Side-chain swaps in a minibinder against molybdopterin synthase

The target was the catalytic subunit of bacterial molybdopterin synthase.

Target sequence: MATVGMDFCELTTGPINVNLVARRVVPPECGATVTLDGYARRFTKVKTTGEIRETLYLEYEAYEGMALKEMRKLIDAAHSKFEISNIGIVHRTGKLEIGETSVVISVAAPHRKDAFAACEWLIKELKQTVPIWKKEVYADGEAWSEGEAAS

Starting binder sequence: QLNPAERKFIMRLLKEAAEMANQLKDTPESRRLKKELEELFAKNAKNQLDPDELVKLMLEIRKAIYQQ

This is the structural model for those sequences.
Amino acid sequence: MATVGMDFCELTTGPINVNLVARRVVPPECGATVTLDGYARRFTKVKTTGEIRETLYLEYEAYEGMALKEMRKLIDAAHSKFEISNIGIVHRTGKLEIGETSVVISVAAPHRKDAFAACEWLIKELKQTVPIWKKEVYADGEAWSEGEAAS
Amino acid sequence: QLNPAERKFIMRLLKEAAEMANQLKDTPESRRLKKELEELFAKNAKNQLDPDELVKLMLEIRKAIYQQ
């Protein structure tokens, strides 16, 4: 059964079903889907020093009303900037264990180049413009940081 | 106008915003952002702080940290 051209964005406290997000954006007329699965990594390299820190777990907090509004604005802007069909964005809040998915962005488009470009643009903009904060809890301390660490 | 839970949330965000602002290199933009943050602290002391305004400023600070 084809998806009916569904854009969506969600915040959830539970685990994200990455495959389900991808399936929800694909209408039968699209030729490509690109999905970003952002997840918690055990080791973080400090860019300035090269030091490796061990992450024990993550905590995410969102200013939910504004976060959802800003994500919808990004979806609208992506439709204006790229030739794409549907976008799904799901971000998890609360405590995440290593390896758990914190964010999924899926983009369906007639052509793969547009899906790739839009997906990359969306994650970059989401990290800068959506009021979601990540606290990284390390073996030797903790810190809140700006959005989720990109891989 | 904010209930006790909302005020606690705002105080935590103000503390976090100050810590983020301390990560900024000294530039005209960072000085402007710090001045705006001081104004929000003053509004909070008068029970006039708009949470949306604080969150928007925090996002500007986040963007500035990301770009330096």

All structures and binding effects here are model predictions, and experiments might show something different.

In round 1, the Arg62→Glu variant was compared with the starting binder, and its predicted binding was inferior. The swap reversed a charge in the binder's third helix, but neither version had a reliable placement on the target, so contacts could not explain the result. The starting binder remained the parent sequence, the best design so far and the basis for the next swap.

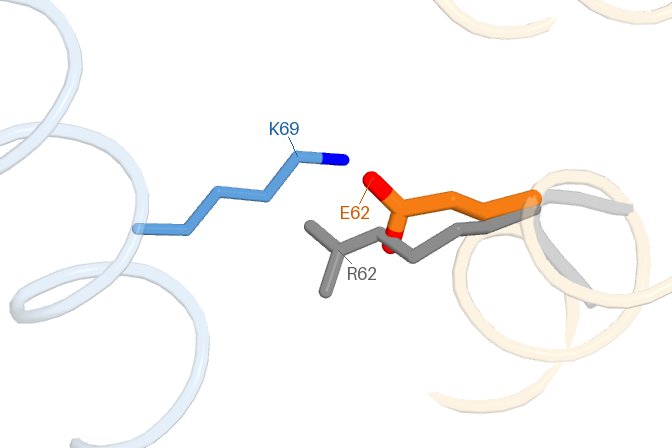
Arg62→Glu near target Lys69, with the old binder laid onto the new pose, the old side chain gray, the new one orange and the target blue. The close-ups each come from a single predicted structure, whose polar contacts are dashed; only those that persist from model to model count as bonds in the text.

With Leu13→Gln in round 2, binding was expected to weaken. A polar amide replaced a hydrophobic side chain in the binder's first helix. Both poses were again too uncertain to interpret, and leucine stayed.

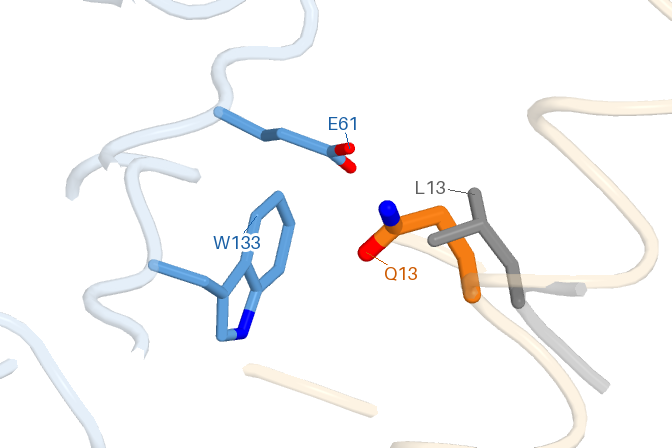
Leu13→Gln beside target Glu61 and Trp133.

In round 3, the predicted effect of Met58→Trp on binding was highly favorable. The previously unsettled binder took up a defined pose, with its new third-helix tryptophan against target Trp133. A broad, rigid indole probably offered that aromatic residue a better packing surface than flexible methionine did. This variant became the parent sequence.

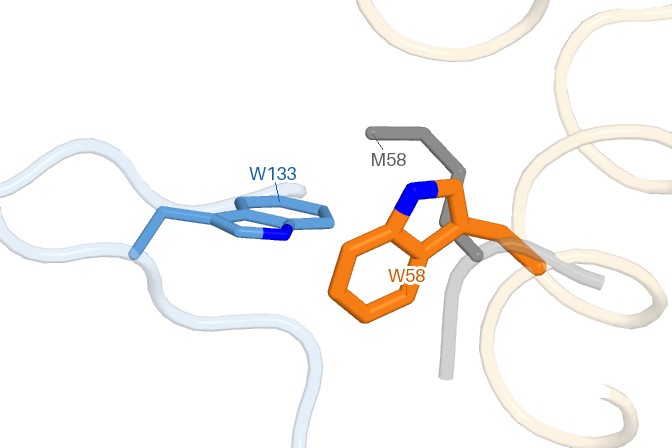
Met58→Trp beside target Trp133.

Round 4 set Leu13→Gln against the new parent sequence, and its computed binding was far inferior. Binder Leu13 had rested against target Trp133, whereas the glutamine variant could not be placed reliably. This suggested that the target's ring needed a nonpolar neighbor here, and the swap was dropped.

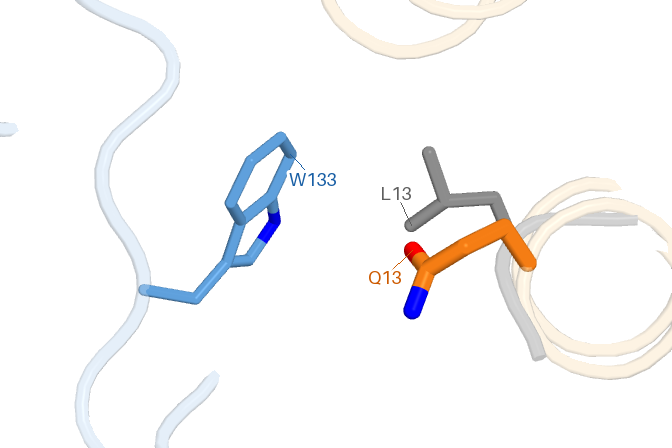
Leu13→Gln with target Trp133, the variant laid onto the earlier design's pose.

When Tyr66→Gly was applied in round 5, binding was predicted to weaken sharply. Binder Tyr66, near the end of the third helix, had leaned on target Gln128, and without it the pose became uncertain. Glycine removes the side chain and tends to destabilize helices, so either effect could have contributed. Tyrosine was retained.

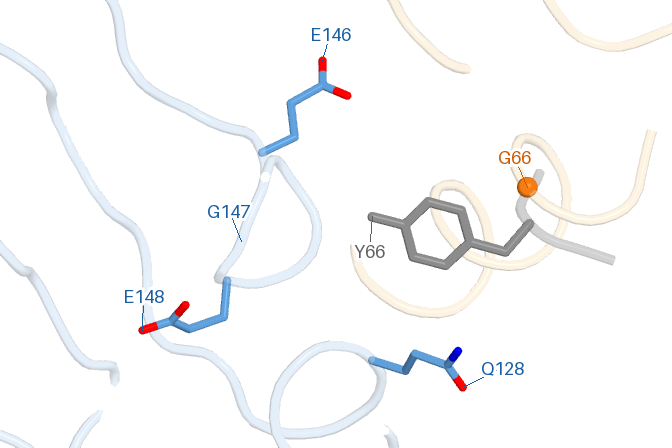
Tyr66→Gly with target Gln128, Glu146, Gly147 and Glu148.

For Ile10→Ala in round 6, the modelled effect on binding was favorable. Neither residue at this first-helix position touched the target consistently, so contacts did not explain the gain. Alanine's small size or preference for helices may have suited the binder's own fold. The swap joined Trp58 in the parent sequence.

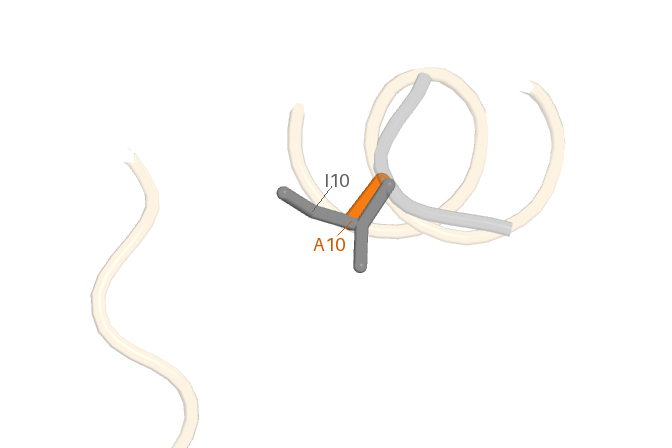
Ile10→Ala, with no target residue close enough to be drawn.

Round 7 compared Leu13→Gln with this updated parent sequence and found its predicted binding far poorer. Once more, the binder's leucine had lain against target Trp133, and glutamine left no dependable pose. The apparent need for a hydrophobic side chain had persisted, and Leu13 stayed.

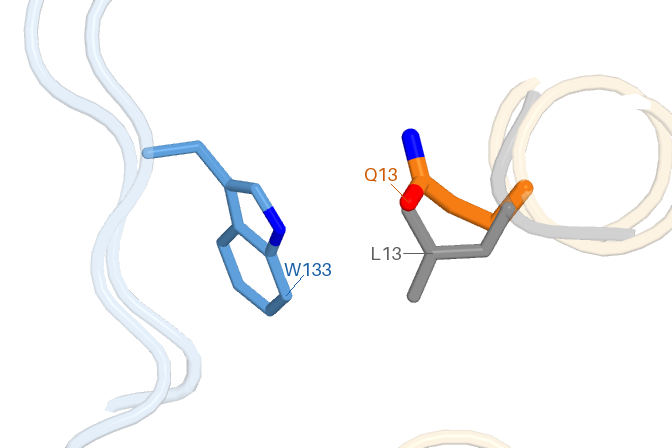
Leu13→Gln near target Trp133, the variant overlaid on the earlier design's pose.

With Trp58→Met in round 8, the hold on the target was expected to loosen greatly. Restoring methionine removed the ring that had met target Trp133, and the binder's placement became unclear. Binder Ala10 evidently could not compensate, so tryptophan was kept.

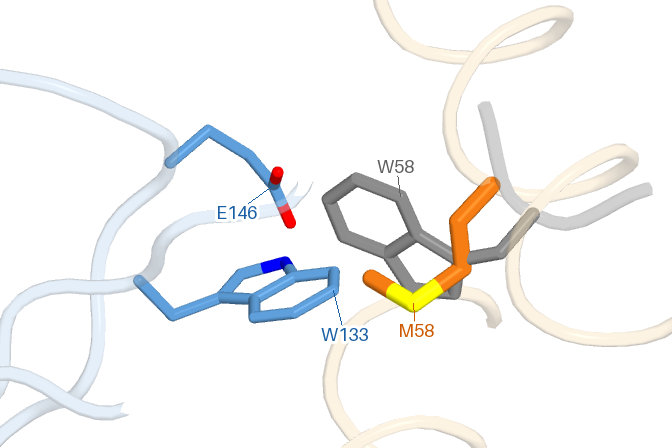
Trp58→Met with target Trp133 and Glu146.

In round 9, the computed effect of Tyr66→Gly on binding was strongly unfavorable. Here the binder's tyrosine had only grazed target Glu146 and Ala150, yet the glycine variant had no settled pose. Such light contacts hardly explained so large a loss, which made a less stable helix a plausible cause. The swap was discarded.

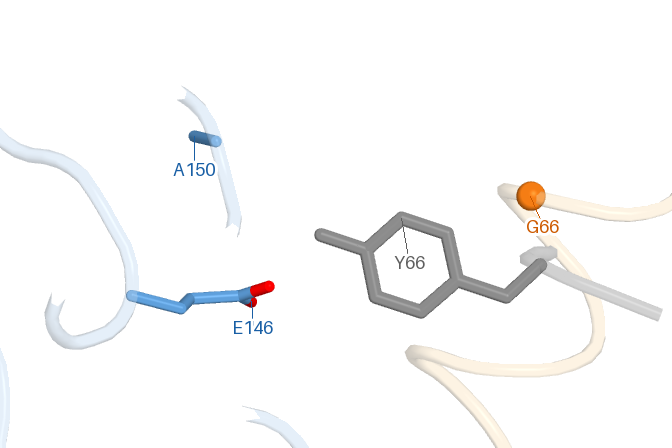
Tyr66→Gly with target Glu146 and Ala150.

The Glu16→Ile variant of round 10 was weighed against the parent sequence, and its predicted binding was inferior. The first-helix glutamate had just brushed target Trp144, while isoleucine packed against it, and binder Arg62 gained hydrogen bonds to the backbone of target Val130 and Ile132. However, binder Phe9 lost its packing with target Glu61, as did binder Val55 with target Trp133. Those losses may have outweighed the gains, and Glu16 remained.

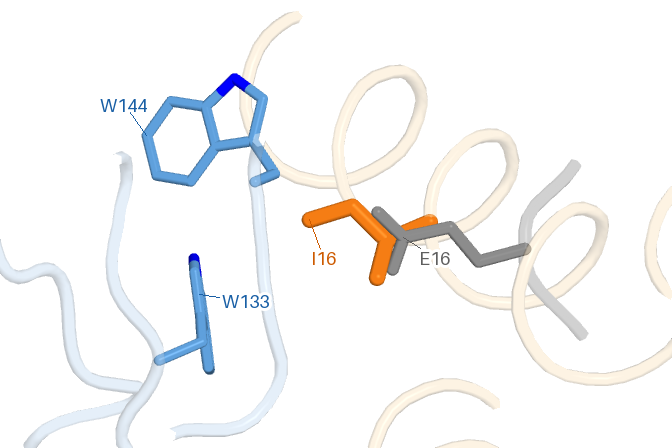
Glu16→Ile with target Trp133 and Trp144.

When Leu59→Ile was applied in round 11, binding was predicted to strengthen. This third-helix position moved from target Pro131 to Thr129 as the pose shifted. Binder Glu6 and Phe9 gained packing with target Tyr63 and Ala62, respectively, and binder Lys8 formed a salt bridge with target Glu61. In exchange, target Tyr63 lost its packing with binder Pro51 and its hydrogen bonds with binder Asp52. Isoleucine branches closer to the backbone than leucine, which perhaps favored a seating that engaged the first helix more fully. The swap was carried forward with Ala10 and Trp58.

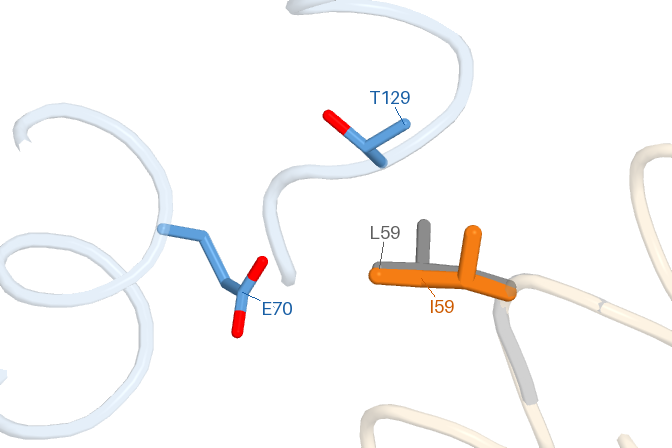
Leu59→Ile with target Glu70 and Thr129, the old binder laid onto the new pose.

For Trp58→Met in round 12, the predicted effect on binding was severely unfavorable. In the shifted pose, binder Trp58 had lain across target Thr129, Val130 and Pro131, and with methionine no clear pose emerged. The large ring seemed to serve as an anchor even with different partners, and it stayed.

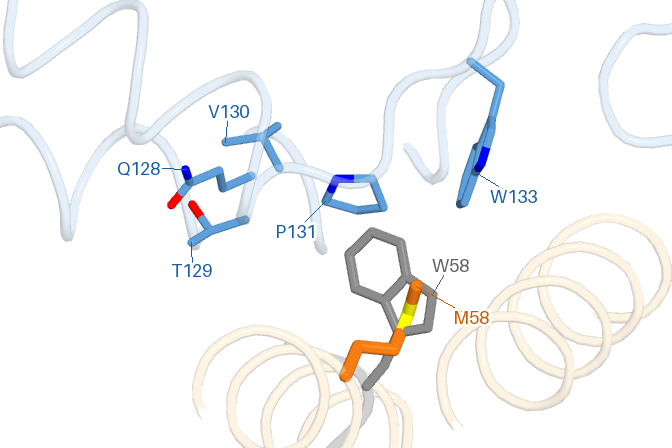
Trp58→Met with target Gln128, Thr129, Val130, Pro131 and Trp133.

Round 13 set Glu16→Ile against the parent sequence, and its modelled binding was far inferior. Binder Glu16 by then both touched target Trp133 and hydrogen-bonded to it. Isoleucine contacted target Trp133 and Glu146 but could not supply that bond. Binder Pro51 and Arg62 gained packing, while binder Glu6 and Leu13 parted from target Tyr63, and binder Phe9 from target Ala62. The missing bond and a less engaged first helix probably explained the penalty. Glutamate was kept.

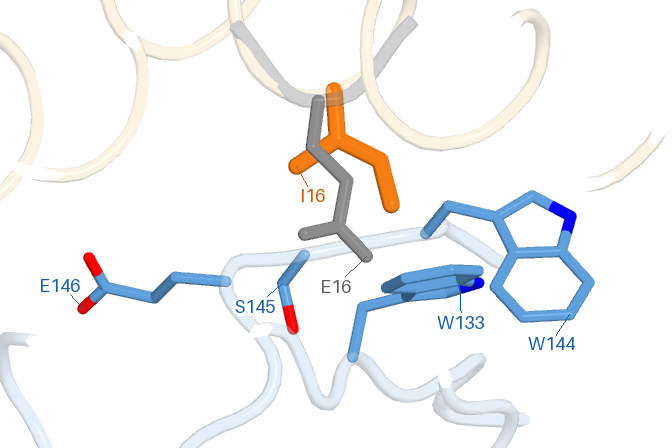
Glu16→Ile with target Trp133, Trp144, Ser145 and Glu146, the old binder laid onto the new pose.

With Arg12→Asn in round 14, binding was expected to become much weaker. From the binder's first helix, arginine had formed a salt bridge with target Glu61 and rested on target Trp133. Asparagine made no lasting contact, presumably because it lacked both the reach and the positive charge. The parent sequence was unchanged.

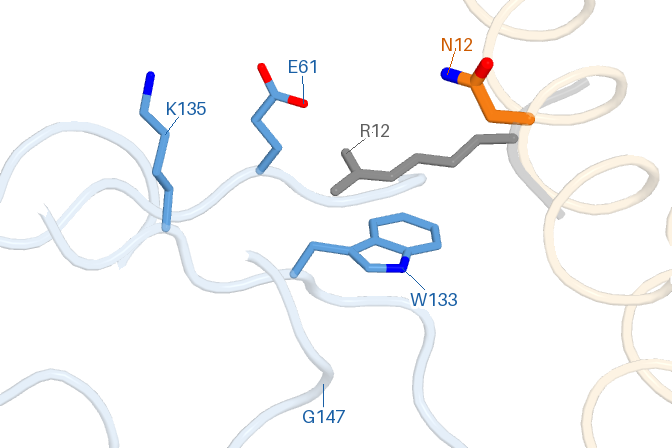
Arg12→Asn with target Glu61, Trp133, Lys135 and Gly147.

In round 15, the computed effect of Phe9→Val on binding was very unfavorable. The first-helix phenylalanine had spanned target Glu61, Ala62, Tyr63 and Trp133, whereas valine reached only Tyr63 and Trp133. Binder Pro51 and Val55 picked up target Tyr63, but binder Glu6 lost it, and the salt bridge from binder Lys8 to target Glu61 broke. Valine appeared too small for this patch and was not adopted.

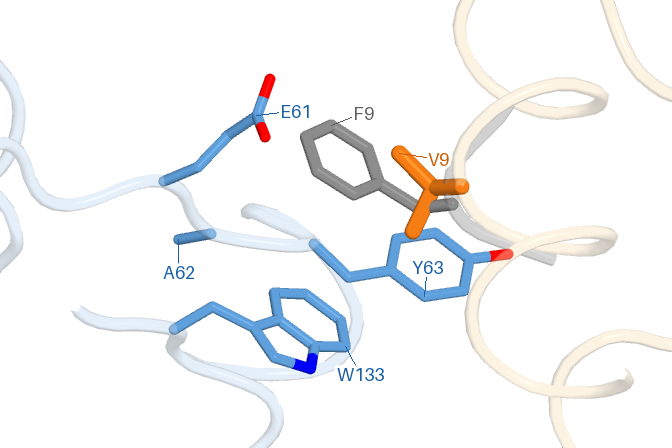
Phe9→Val with target Glu61, Ala62, Tyr63 and Trp133.

Round 16 compared the Val55→Phe variant with the parent sequence, and its predicted binding was far inferior. At this third-helix position, phenylalanine kept valine's contacts with target Met66 and Glu70 and added Pro131. Binder Arg62 also gained packing with target Gln128, but binder Glu6 left target Tyr63 and binder Phe9 left target Glu61. The extra bulk may have levered the first helix out of place, and valine stayed.

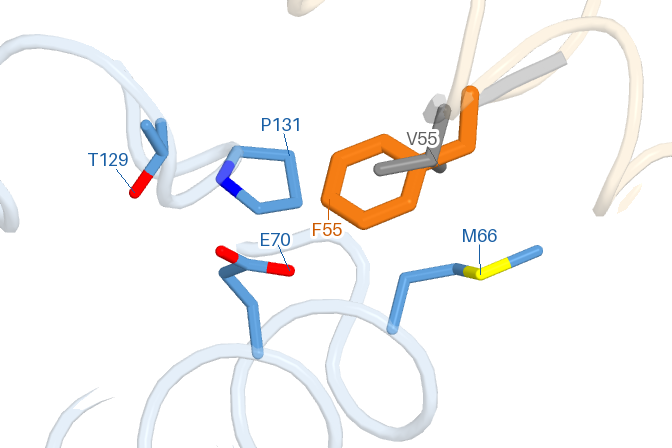
Val55→Phe with target Met66, Glu70, Thr129 and Pro131.

The best design overall was the round 11 variant, carrying Ile10→Ala, Met58→Trp and Leu59→Ile. It had a confidently modelled interface and was predicted to bind far better than the starting binder.

Final binder sequence: QLNPAERKFAMRLLKEAAEMANQLKDTPESRRLKKELEELFAKNAKNQLDPDELVKLWIEIRKAIYQQ

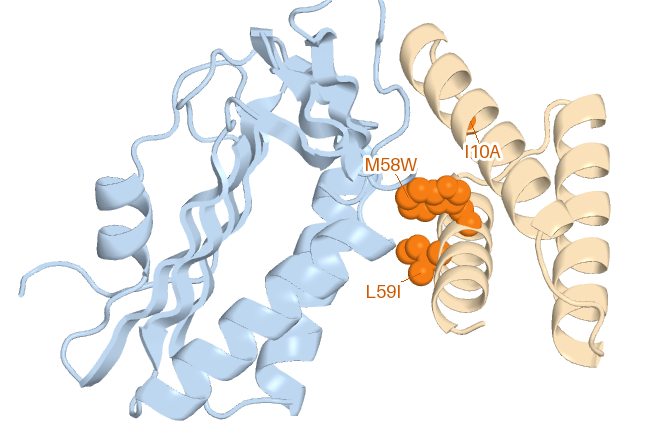
The whole final complex, with the target pale blue, the binder pale orange and the side chains that differ from the start as orange spheres.

Taken together, the predictions favored a binder that met this target with its first and third helices. On the first, they preferred aromatic Phe9 and hydrophobic Leu13 against target Tyr63 and Trp133, long, positive Arg12 reaching target Glu61, and a hydrogen-bond acceptor, Glu16, beside target Trp133. Away from the interface, alanine was preferred to isoleucine at binder position 10.

On the third helix, they favored the large ring of Trp58 across target Thr129 to Pro131, branched Ile59 at target Thr129, compact Val55 against target Met66 and Glu70, and Tyr66 at target Gln128. Binder Arg62 hydrogen-bonded to the backbone of target Lys127 and Gln128. Binder Asp52 and Lys63 formed salt bridges with target Lys69 and Glu125, respectively, although no swap tested them.

The predictions argued against giving the binder smaller side chains at positions 9, 12 and 58, a polar amide at 13, isoleucine at 16, extra bulk at 55, a negative charge at 62 or glycine at 66. Added local packing was not favored when it came at the cost of the first helix's contacts with target Glu61 to Tyr63.